Client: The target is an Hpt domain protein from Rhodobacterales: MIDWTQVNTLRDEIGRESFDEIIEIFIEEVEQVIDRLRSDPDPETLGDDLHFLKGSALNLGFSEFSDQCQIGESASSKGAAADVDVEGILASYENSKALFMAELPEALNA

The starting nanobody is: EVQLVESGGGLVQAGGSLRLSCAASGFTGDGLGTDWYRQAPGKQRVVVASISKYGSINYSNSVKGRFTISRDNAKNTVYLQMNSLKPEDTAVYYCAAIDLDRYGELLPYWGQGTQVTVSS

Computed backbone of the complex, before any changes:
């Protein structure tokens, strides 16, 4: 489920007319971090990456993905980075992105 | 400290041209993109032109064909070339940019605005 209240708050801050383009560019920036986790997750940087992804998720209203990132960030800060469920986090991201894209046209027209 | 500073506004007769500049400092390079907005007296602020980090450009229908947005990465400056100016273009022009910080937050910034007045 996407927190559209947060997304609409961001749209008001950015400017409604630029929002779609800014969101597209923002997702491309997030995807660079996601791609790093897909190909070569590094226990030494995983905590910082999950912190970035947690904050990024809130901009898009990806509440479940943000929670998963926070669980992984907390584990990394306690020295348990190797125990982080990176594949589960990535799956949550993909599901959230797919739902966001499917609902976005109707959510912005409300 | 992030700052956007507009310049290049002024008084010009209809049919004339002005070039606005939006100089950015304090960003780590280029942000996600830069927009030009304008606000006429008693009206809402509306976007007139945008250029993304990746070079994608959009114009409002009211300025398409007359205004050109461009970016000089070496100077961290975005320009708005305004040609064939009309009295309806009279407004305060603002540049706005979005930064993405290391914590994933989108941070909007606005300049102070520059007045453009087009007399008939």
């Amino acid at each position: 489920m996407i927190d559209w209240t947060q997304v609409n708050t961001l749209r008001d801050e950015i400017g409604r007319e630029s929002f779609d383009e800014i969101i597209e560019i923002f997702i491309e920036e997030v995807e660079q971090v996601i791609d790093r986790l897909r190909s070569d997750p590094d226990p030494e940087t995983l905590g910082d990456d999950l912190h970035f992804l947690k904050g990024s998720a809130l901009n898009l209203g990806f509440s479940e993905f943000s929670d998963q990132c926070q669980i992984g960030e907390s584990a990394s800060s306690k020295g348990a980075a190797a125990d982080v469920d990176v594949e589960g986090i990535l799956a949550s991201y993909e599901n959230s992105k797919a739902l966001f894209m499917a609902e976005l046209p109707e959510a912005l027209n409300a | 400290e992030v700052q956007l500073v507009e310049s290049g506004g002024g008084l010009v007769q209809a049919g004339g041209s002005l070039r606005l500049s939006c100089a950015a400092s304090g960003f780590t390079g280029d942000g996600l993109g830069t927009d030009w907005y304008r606000q006429a007296p008693g009206k809402q602020r509306v976007v007139v032109a945008s250029i993304s980090k990746y070079g994608s450009i959009n114009y409002s229908n009211s300025v398409k064909g007359r205004f050109t947005i461009s970016r000089d990465n070496a100077k961290n400056t975005v320009y708005l070339q305004m040609n064939s100016l009309k009295p309806e273009d009279t407004a305060v022009y603002y540049c706005a940019a979005i930064d993405l910080d290391r914590y994933g937050e989108l941070l909007p910034y606005w300049g102070q605005g520059t007045q453009v007045t087009v007399s008939s």

Consultant: Every structure and outcome here comes from computational prediction, with none measured in an assay.

Client: For the first trial, numbering each chain sequentially, explain what p.Asp35Glu in CDR1 does to binding.

Consultant: It impairs predicted binding. The binder's Asp35 hydrogen-bonds to target Ser18. Glutamate keeps that bond, but its longer side chain brings a negative charge near target Glu21, which probably repels it. The binder's Val47 also loses its contacts with target Glu17, and its Ile98 comes away from target Ile14. The starting design remains the parent, the best so far.

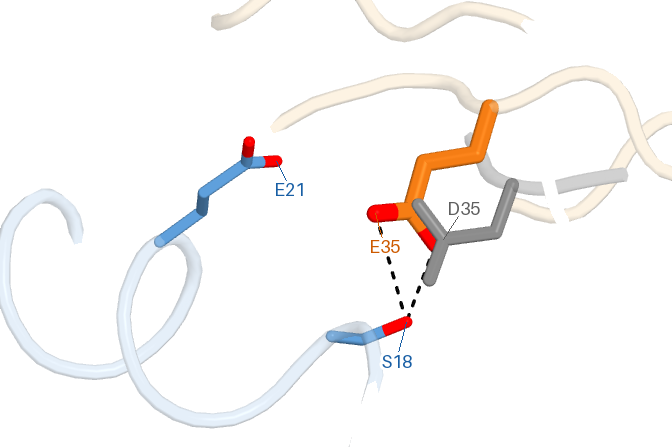
The p.Asp35Glu swap beside target Ser18 and Glu21, with the old side chain gray, the new one orange and target residues blue. Each close-up shows one of several predicted models, with close polar atoms joined by dashes; the text counts only contacts that most of the models share.

Client: Relative to the parent, would p.Leu32Ile in CDR1 be expected to raise or lower binding?

Consultant: Lower it, most likely. Leu32 lies against Ile25, Phe26 and Glu29 on a target helix, while isoleucine reaches only Ile25. Both are hydrophobic, but isoleucine branches closer to the backbone, a shape that seems to cover this patch less well.

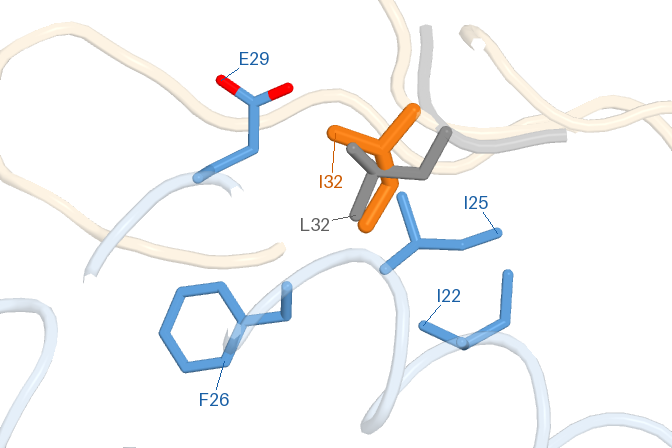
The p.Leu32Ile swap with target Ile22, Ile25, Phe26 and Glu29.

Client: Does the p.Gly104Ala variant, in CDR3, represent an improvement?

Consultant: No, a large predicted regression. The backbone of Gly104 hydrogen-bonds to target Asn59. With alanine, the binder cannot be placed reliably, so there are no new contacts to read. Even a methyl group may crowd the target or restrict a bend that the loop needs.

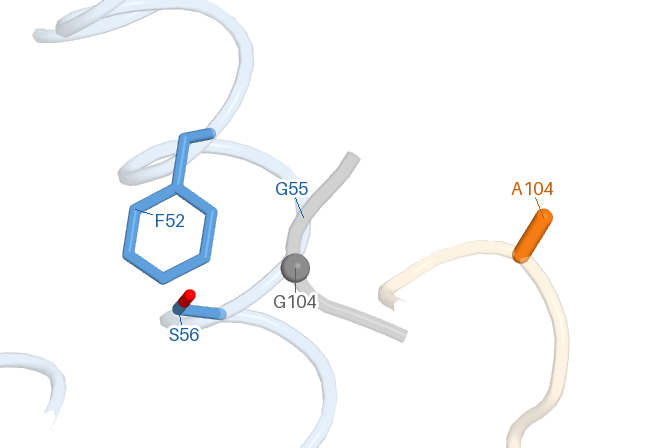
The p.Gly104Ala variant laid onto the parent's pose, near target Phe52, Gly55 and Ser56.

Client: Would p.Leu32Asn tighten or loosen the grip on the target?

Consultant: Loosen it greatly, by prediction, and no dependable binding arrangement emerges. Asparagine is close to leucine in size but polar. Target Ile25 and Phe26 offer no side-chain hydrogen bonds, so burying an amide against them is probably costly.

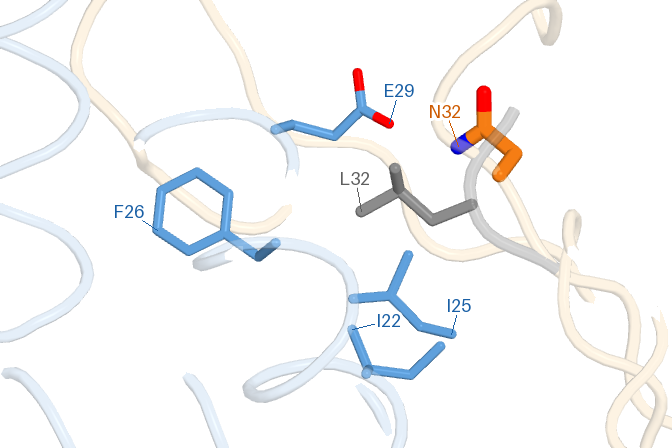
The p.Leu32Asn variant laid onto the parent's pose, with target Ile22, Ile25, Phe26 and Glu29.

Client: Would the p.Leu32Tyr variant hurt the binder's grip?

Consultant: Yes, it is expected to weaken binding sharply. The complex is too uncertain to show what replaces leucine's contacts, though the ring may simply be too bulky. Taken together, the swaps here suggest that size, shape and hydrophobicity all matter, and Leu32 stays.

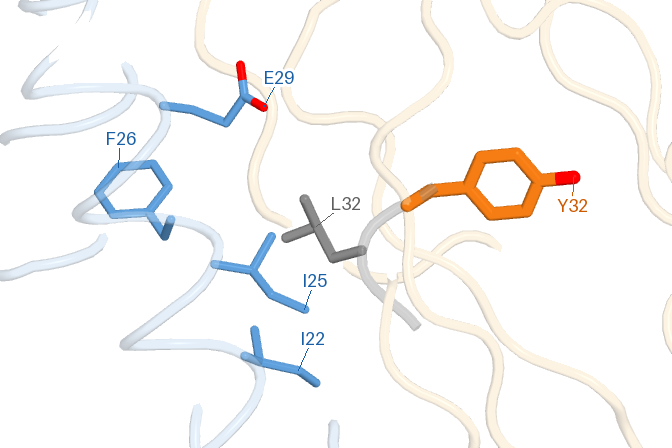
The p.Leu32Tyr swap beside target Ile22, Ile25, Phe26 and Glu29.

Client: Could p.Ser52Phe in CDR2 cost the binder some of its grip?

Consultant: No, the predicted grip tightens greatly. Ser52 rests only on target Ile25, whereas phenylalanine spreads across target Ser18, Glu21, Ile22 and Ile25, plausibly burying hydrophobic helix surface that serine leaves open. The binder's Leu32 also gains target Ile22, and its Ser56 hydrogen-bonds to target Glu21. Hydrogen bonds from the binder's framework are lost, Tyr37 to target Ser18 and the Val47 backbone to target Glu17, but the trade appears worthwhile. This variant becomes the parent.

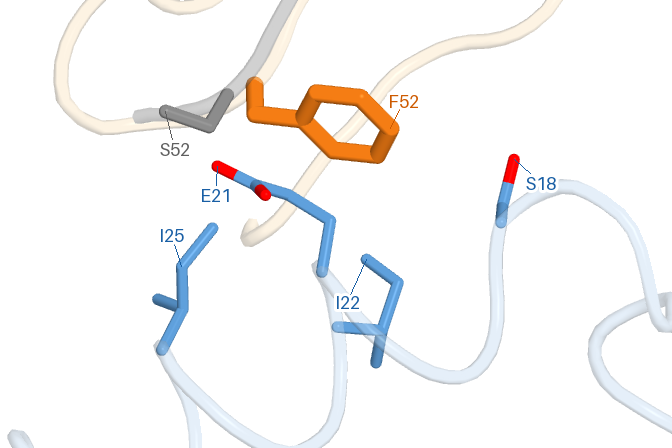
The p.Ser52Phe swap with target Ser18, Glu21, Ile22 and Ile25.

Client: Explain what p.Tyr103Asp in CDR3 does to binding.

Consultant: It enhances predicted binding. Tyr103 simply leans on target His51, while aspartate keeps that contact and adds a hydrogen bond. A short polar side chain seems well placed to pair with the histidine ring. The swap is carried forward.

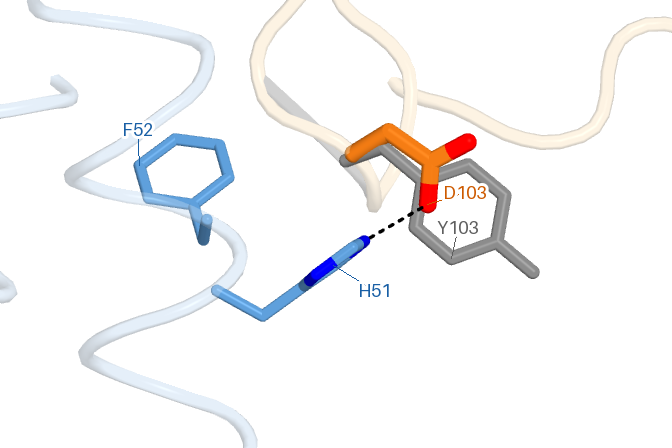
The p.Tyr103Asp swap beside target His51 and Phe52.

Client: Against this new parent, would p.Gly104Tyr be expected to raise or lower binding?

Consultant: Lower it, most likely by a lot. In the parent, the Gly104 backbone hydrogen-bonds to target Asn59 and to the backbone of target Ser56. Such a close approach probably leaves no room for a ring, though the variant gives no trustworthy structure to confirm that.

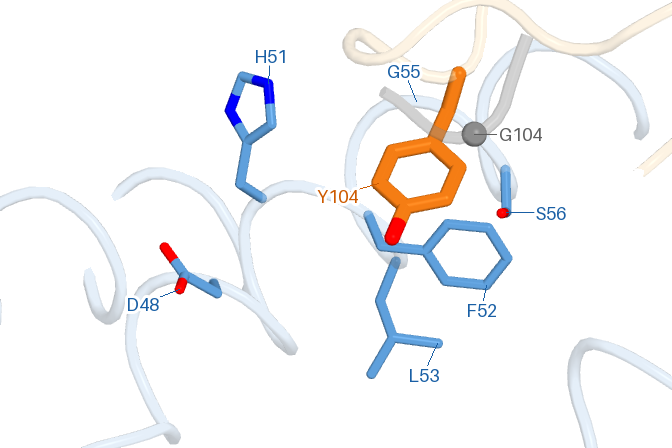
The p.Gly104Tyr variant laid onto the parent's pose, near target His51, Phe52, Gly55 and Ser56.

Client: Is p.Asp101Ser, also in CDR3, an improvement?

Consultant: No, a large computed regression. Asp101 only grazes target Phe52, and with serine the binder's placement becomes uncertain. The contacts don't explain the loss; perhaps aspartate helps hold the loop in shape.

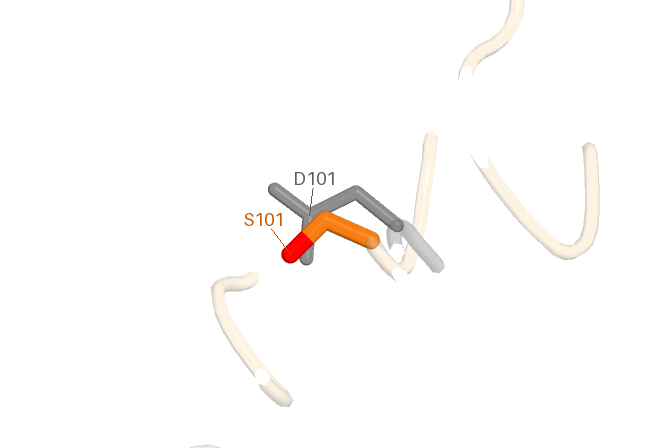
The p.Asp101Ser variant laid onto the parent's pose, with no target residue close enough to draw.

Client: Would p.Gly33Met in CDR1 tighten or loosen the grip?

Consultant: Loosen it considerably, as modelled. Gly33 hardly meets target Ile22, and methionine does settle against it. But the binder shifts, losing its Asp35 hydrogen bond to target Ser18, its Val47 contact with target Glu17 and its Ile98 contact with target Ile14. The added bulk seems to gain a local contact by displacing others.

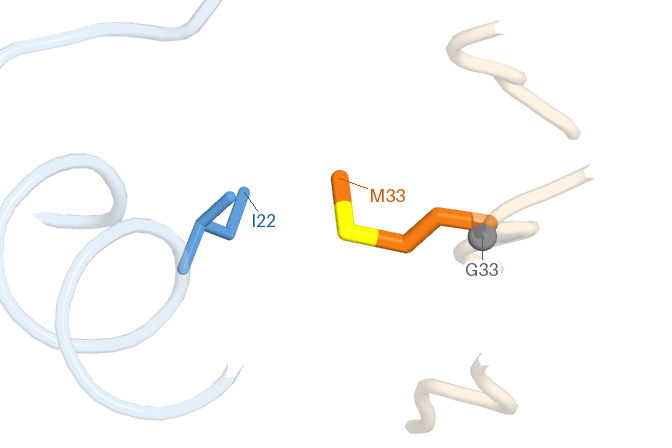
The p.Gly33Met swap near target Ile22, with the parent laid onto the variant's pose.

Client: Would p.Asp103Asn hurt the binder's grip?

Consultant: No, predicted binding holds about steady. Asparagine both touches and hydrogen-bonds to target His51, as aspartate does, which suggests that the bond matters more than the negative charge. The parent keeps Asp103.

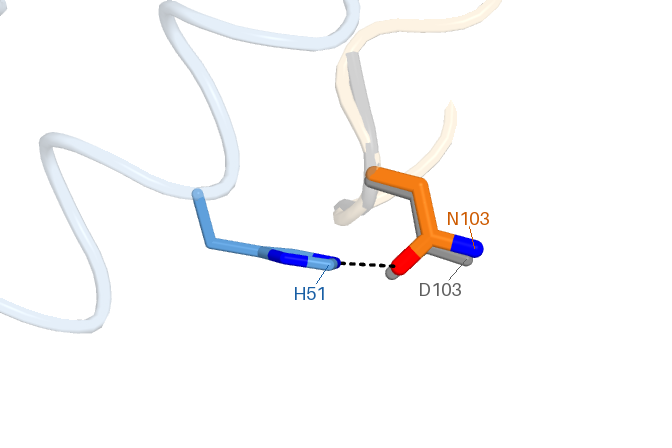
The p.Asp103Asn swap beside target His51.

Client: Could p.Phe52Pro cost the binder some of its grip?

Consultant: Yes, the predicted grip loosens greatly. The binder's Phe52 covers target Ser18, Glu21, Ile22 and Ile25, but proline only brushes Glu21 and Ile25. The bond from binder Ser56 to target Glu21 goes too, although binder Leu32 picks up target Glu29. Besides covering less surface, proline may distort the CDR2 backbone.

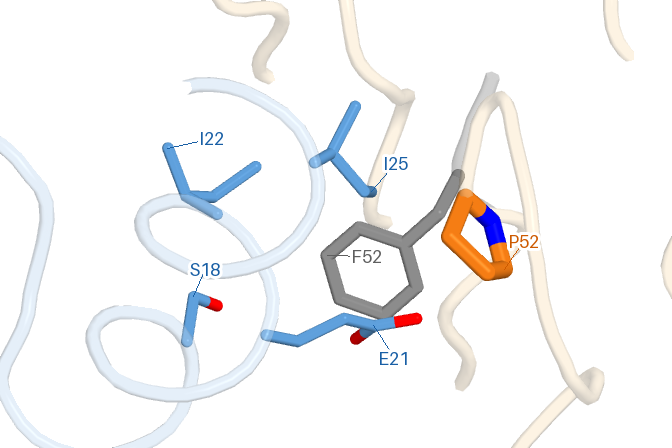
The p.Phe52Pro swap with target Ser18, Glu21, Ile22 and Ile25.

Client: What does p.Phe52Met do to binding?

Consultant: It impairs modelled binding. Methionine retains target Glu21, Ile22 and Ile25 but loses Ser18, while binder Asn58 gains a hydrogen bond to target Glu21. A flexible hydrophobic chain seems only a partial substitute for a broad, rigid ring, so the parent keeps phenylalanine.

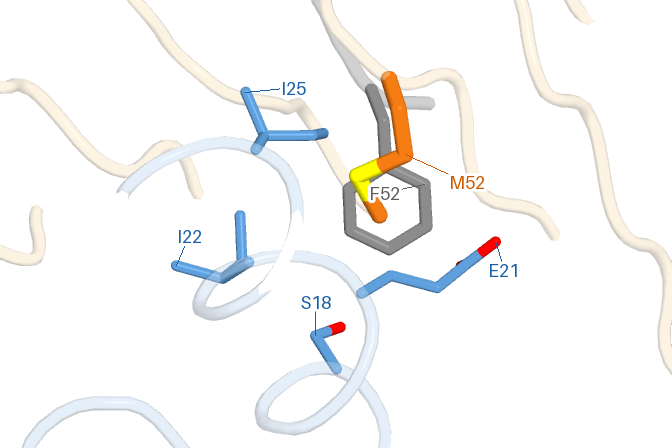
The p.Phe52Met swap beside target Ser18, Glu21, Ile22 and Ile25.

Client: In the next trial, would p.Glu105Leu in CDR3 be expected to raise or lower binding?

Consultant: Raise it, most likely. Glu105 makes only glancing contact with target Asn59, whereas leucine sits against target Gly55. Glycine has no side chain and leaves an open spot on the helix, which a nonpolar group probably covers more readily than a charged one. Leu105 joins the parent.

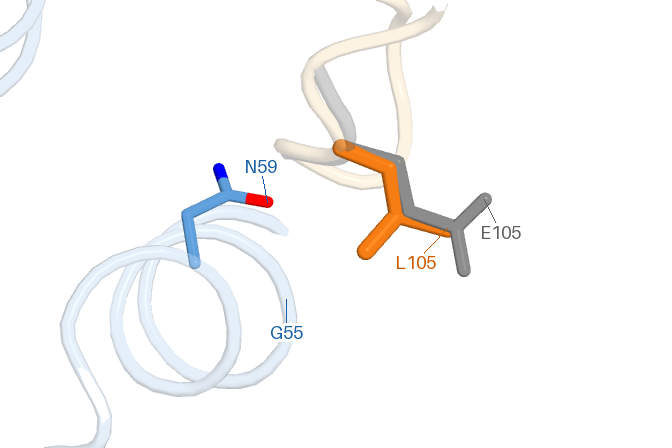
The p.Glu105Leu swap with target Gly55 and Asn59.

Client: Does p.Gly104Asp improve on that parent?

Consultant: No, it is a severe predicted regression. Glycine's backbone bonds to target Asn59, while the aspartate variant yields no reliable complex. With small, aromatic and acidic replacements all faring badly, the likely problem is having any side chain here.

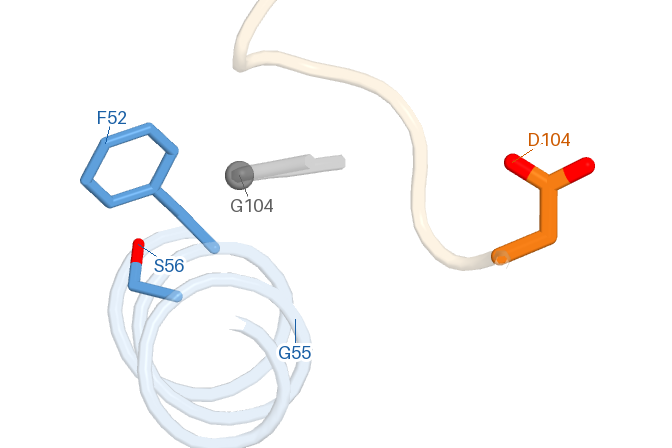
The p.Gly104Asp variant laid onto the parent's pose, near target Phe52, Gly55 and Ser56.

Client: Would p.Leu100Ile in CDR3 tighten or loosen the grip?

Consultant: Loosen it, according to the prediction. Both side chains meet target Phe26, Glu29 and Phe52. Elsewhere, binder Leu106 stops resting against target Asn59, and the binder's Gly104 backbone gains a hydrogen bond to target Ser56. The different branching may nudge the loop, but these contacts don't clearly explain the drop.

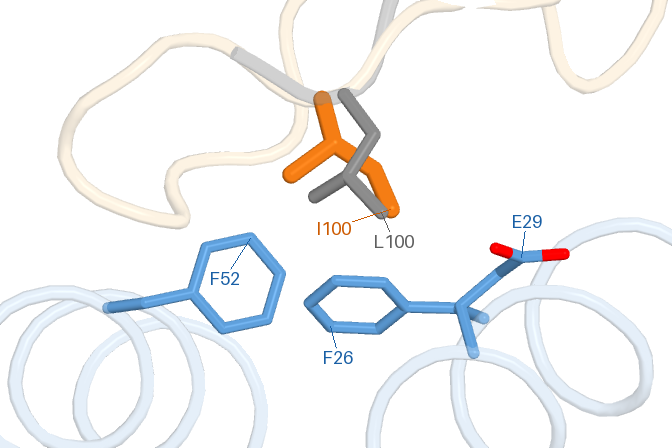
The p.Leu100Ile swap among target Phe26, Glu29 and Phe52.

Client: Would p.Arg102Trp, in the same loop, hurt the grip?

Consultant: No, binding is expected to stay much the same. Arg102 skims target His51 and Phe52, and tryptophan makes fuller contact with His51 for no clear benefit. This position probably lies at the rim of the interface. Arg102 stays.

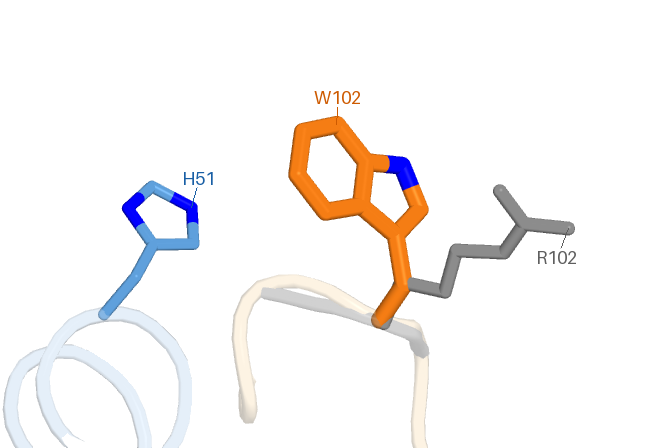
The p.Arg102Trp swap beside target His51.

Client: Could p.Lys53Asn in CDR2 cost the binder some grip?

Consultant: Yes, the computed grip loosens. Lys53 lies along target Ile25 and forms a salt bridge with target Glu29. Asparagine keeps the Ile25 contact but is short and neutral, so the missing salt bridge is the likely cause. The parent keeps lysine.

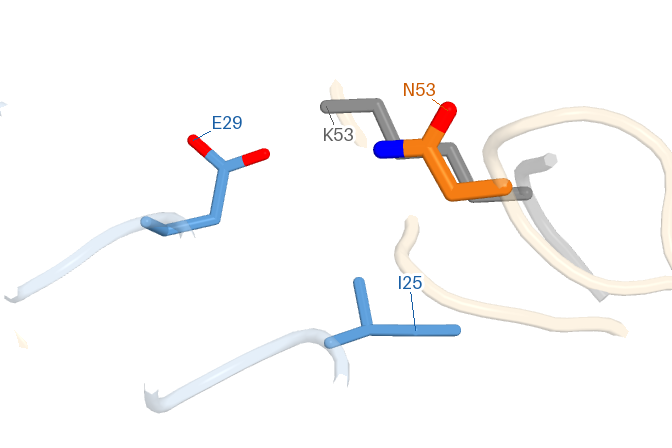
The p.Lys53Asn swap with target Ile25 and Glu29.

Client: Which design ranks best overall?

Consultant: The one carrying p.Ser52Phe, p.Tyr103Asp and p.Glu105Leu. Its predicted binding is far better than the starting design's, and its interface is modelled with confidence. Its sequence is: EVQLVESGGGLVQAGGSLRLSCAASGFTGDGLGTDWYRQAPGKQRVVVASIFKYGSINYSNSVKGRFTISRDNAKNTVYLQMNSLKPEDTAVYYCAAIDLDRDGLLLPYWGQGTQVTVSS

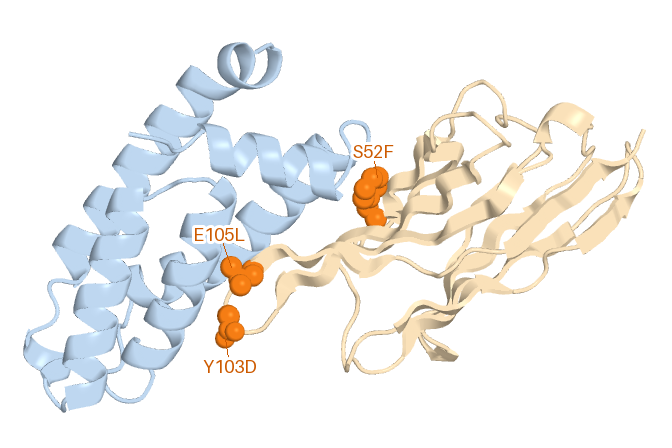
The whole final complex, with the target pale blue, the binder pale orange and the side chains that differ from the start as orange spheres.

Client: So what does this target want from a binder?

Consultant: The predictions favor closely fitted hydrophobic side chains over the target's helices. On the binder, that means an aromatic Phe52 over target Ile22 and Ile25, Leu32 against those residues and target Phe26, Leu100 against target Phe26 and Phe52, and Leu105 over target Gly55. The binder's Ile98 and Leu106 extend this surface, though no trial varies them.

Around that core, they favor matched polar partners: a positive Lys53 for target Glu29, a short Asp35 for target Ser18, and aspartate or asparagine at binder position 103 for target His51.

They disfavor any side chain at binder position 104, bulk at 33, isoleucine for leucine at 32 or 100, a polar or bulky residue at 32, and a negative charge reaching toward target Glu21. They also favor keeping the binder's Asp101, since a residue that scarcely meets the target can still be costly to change.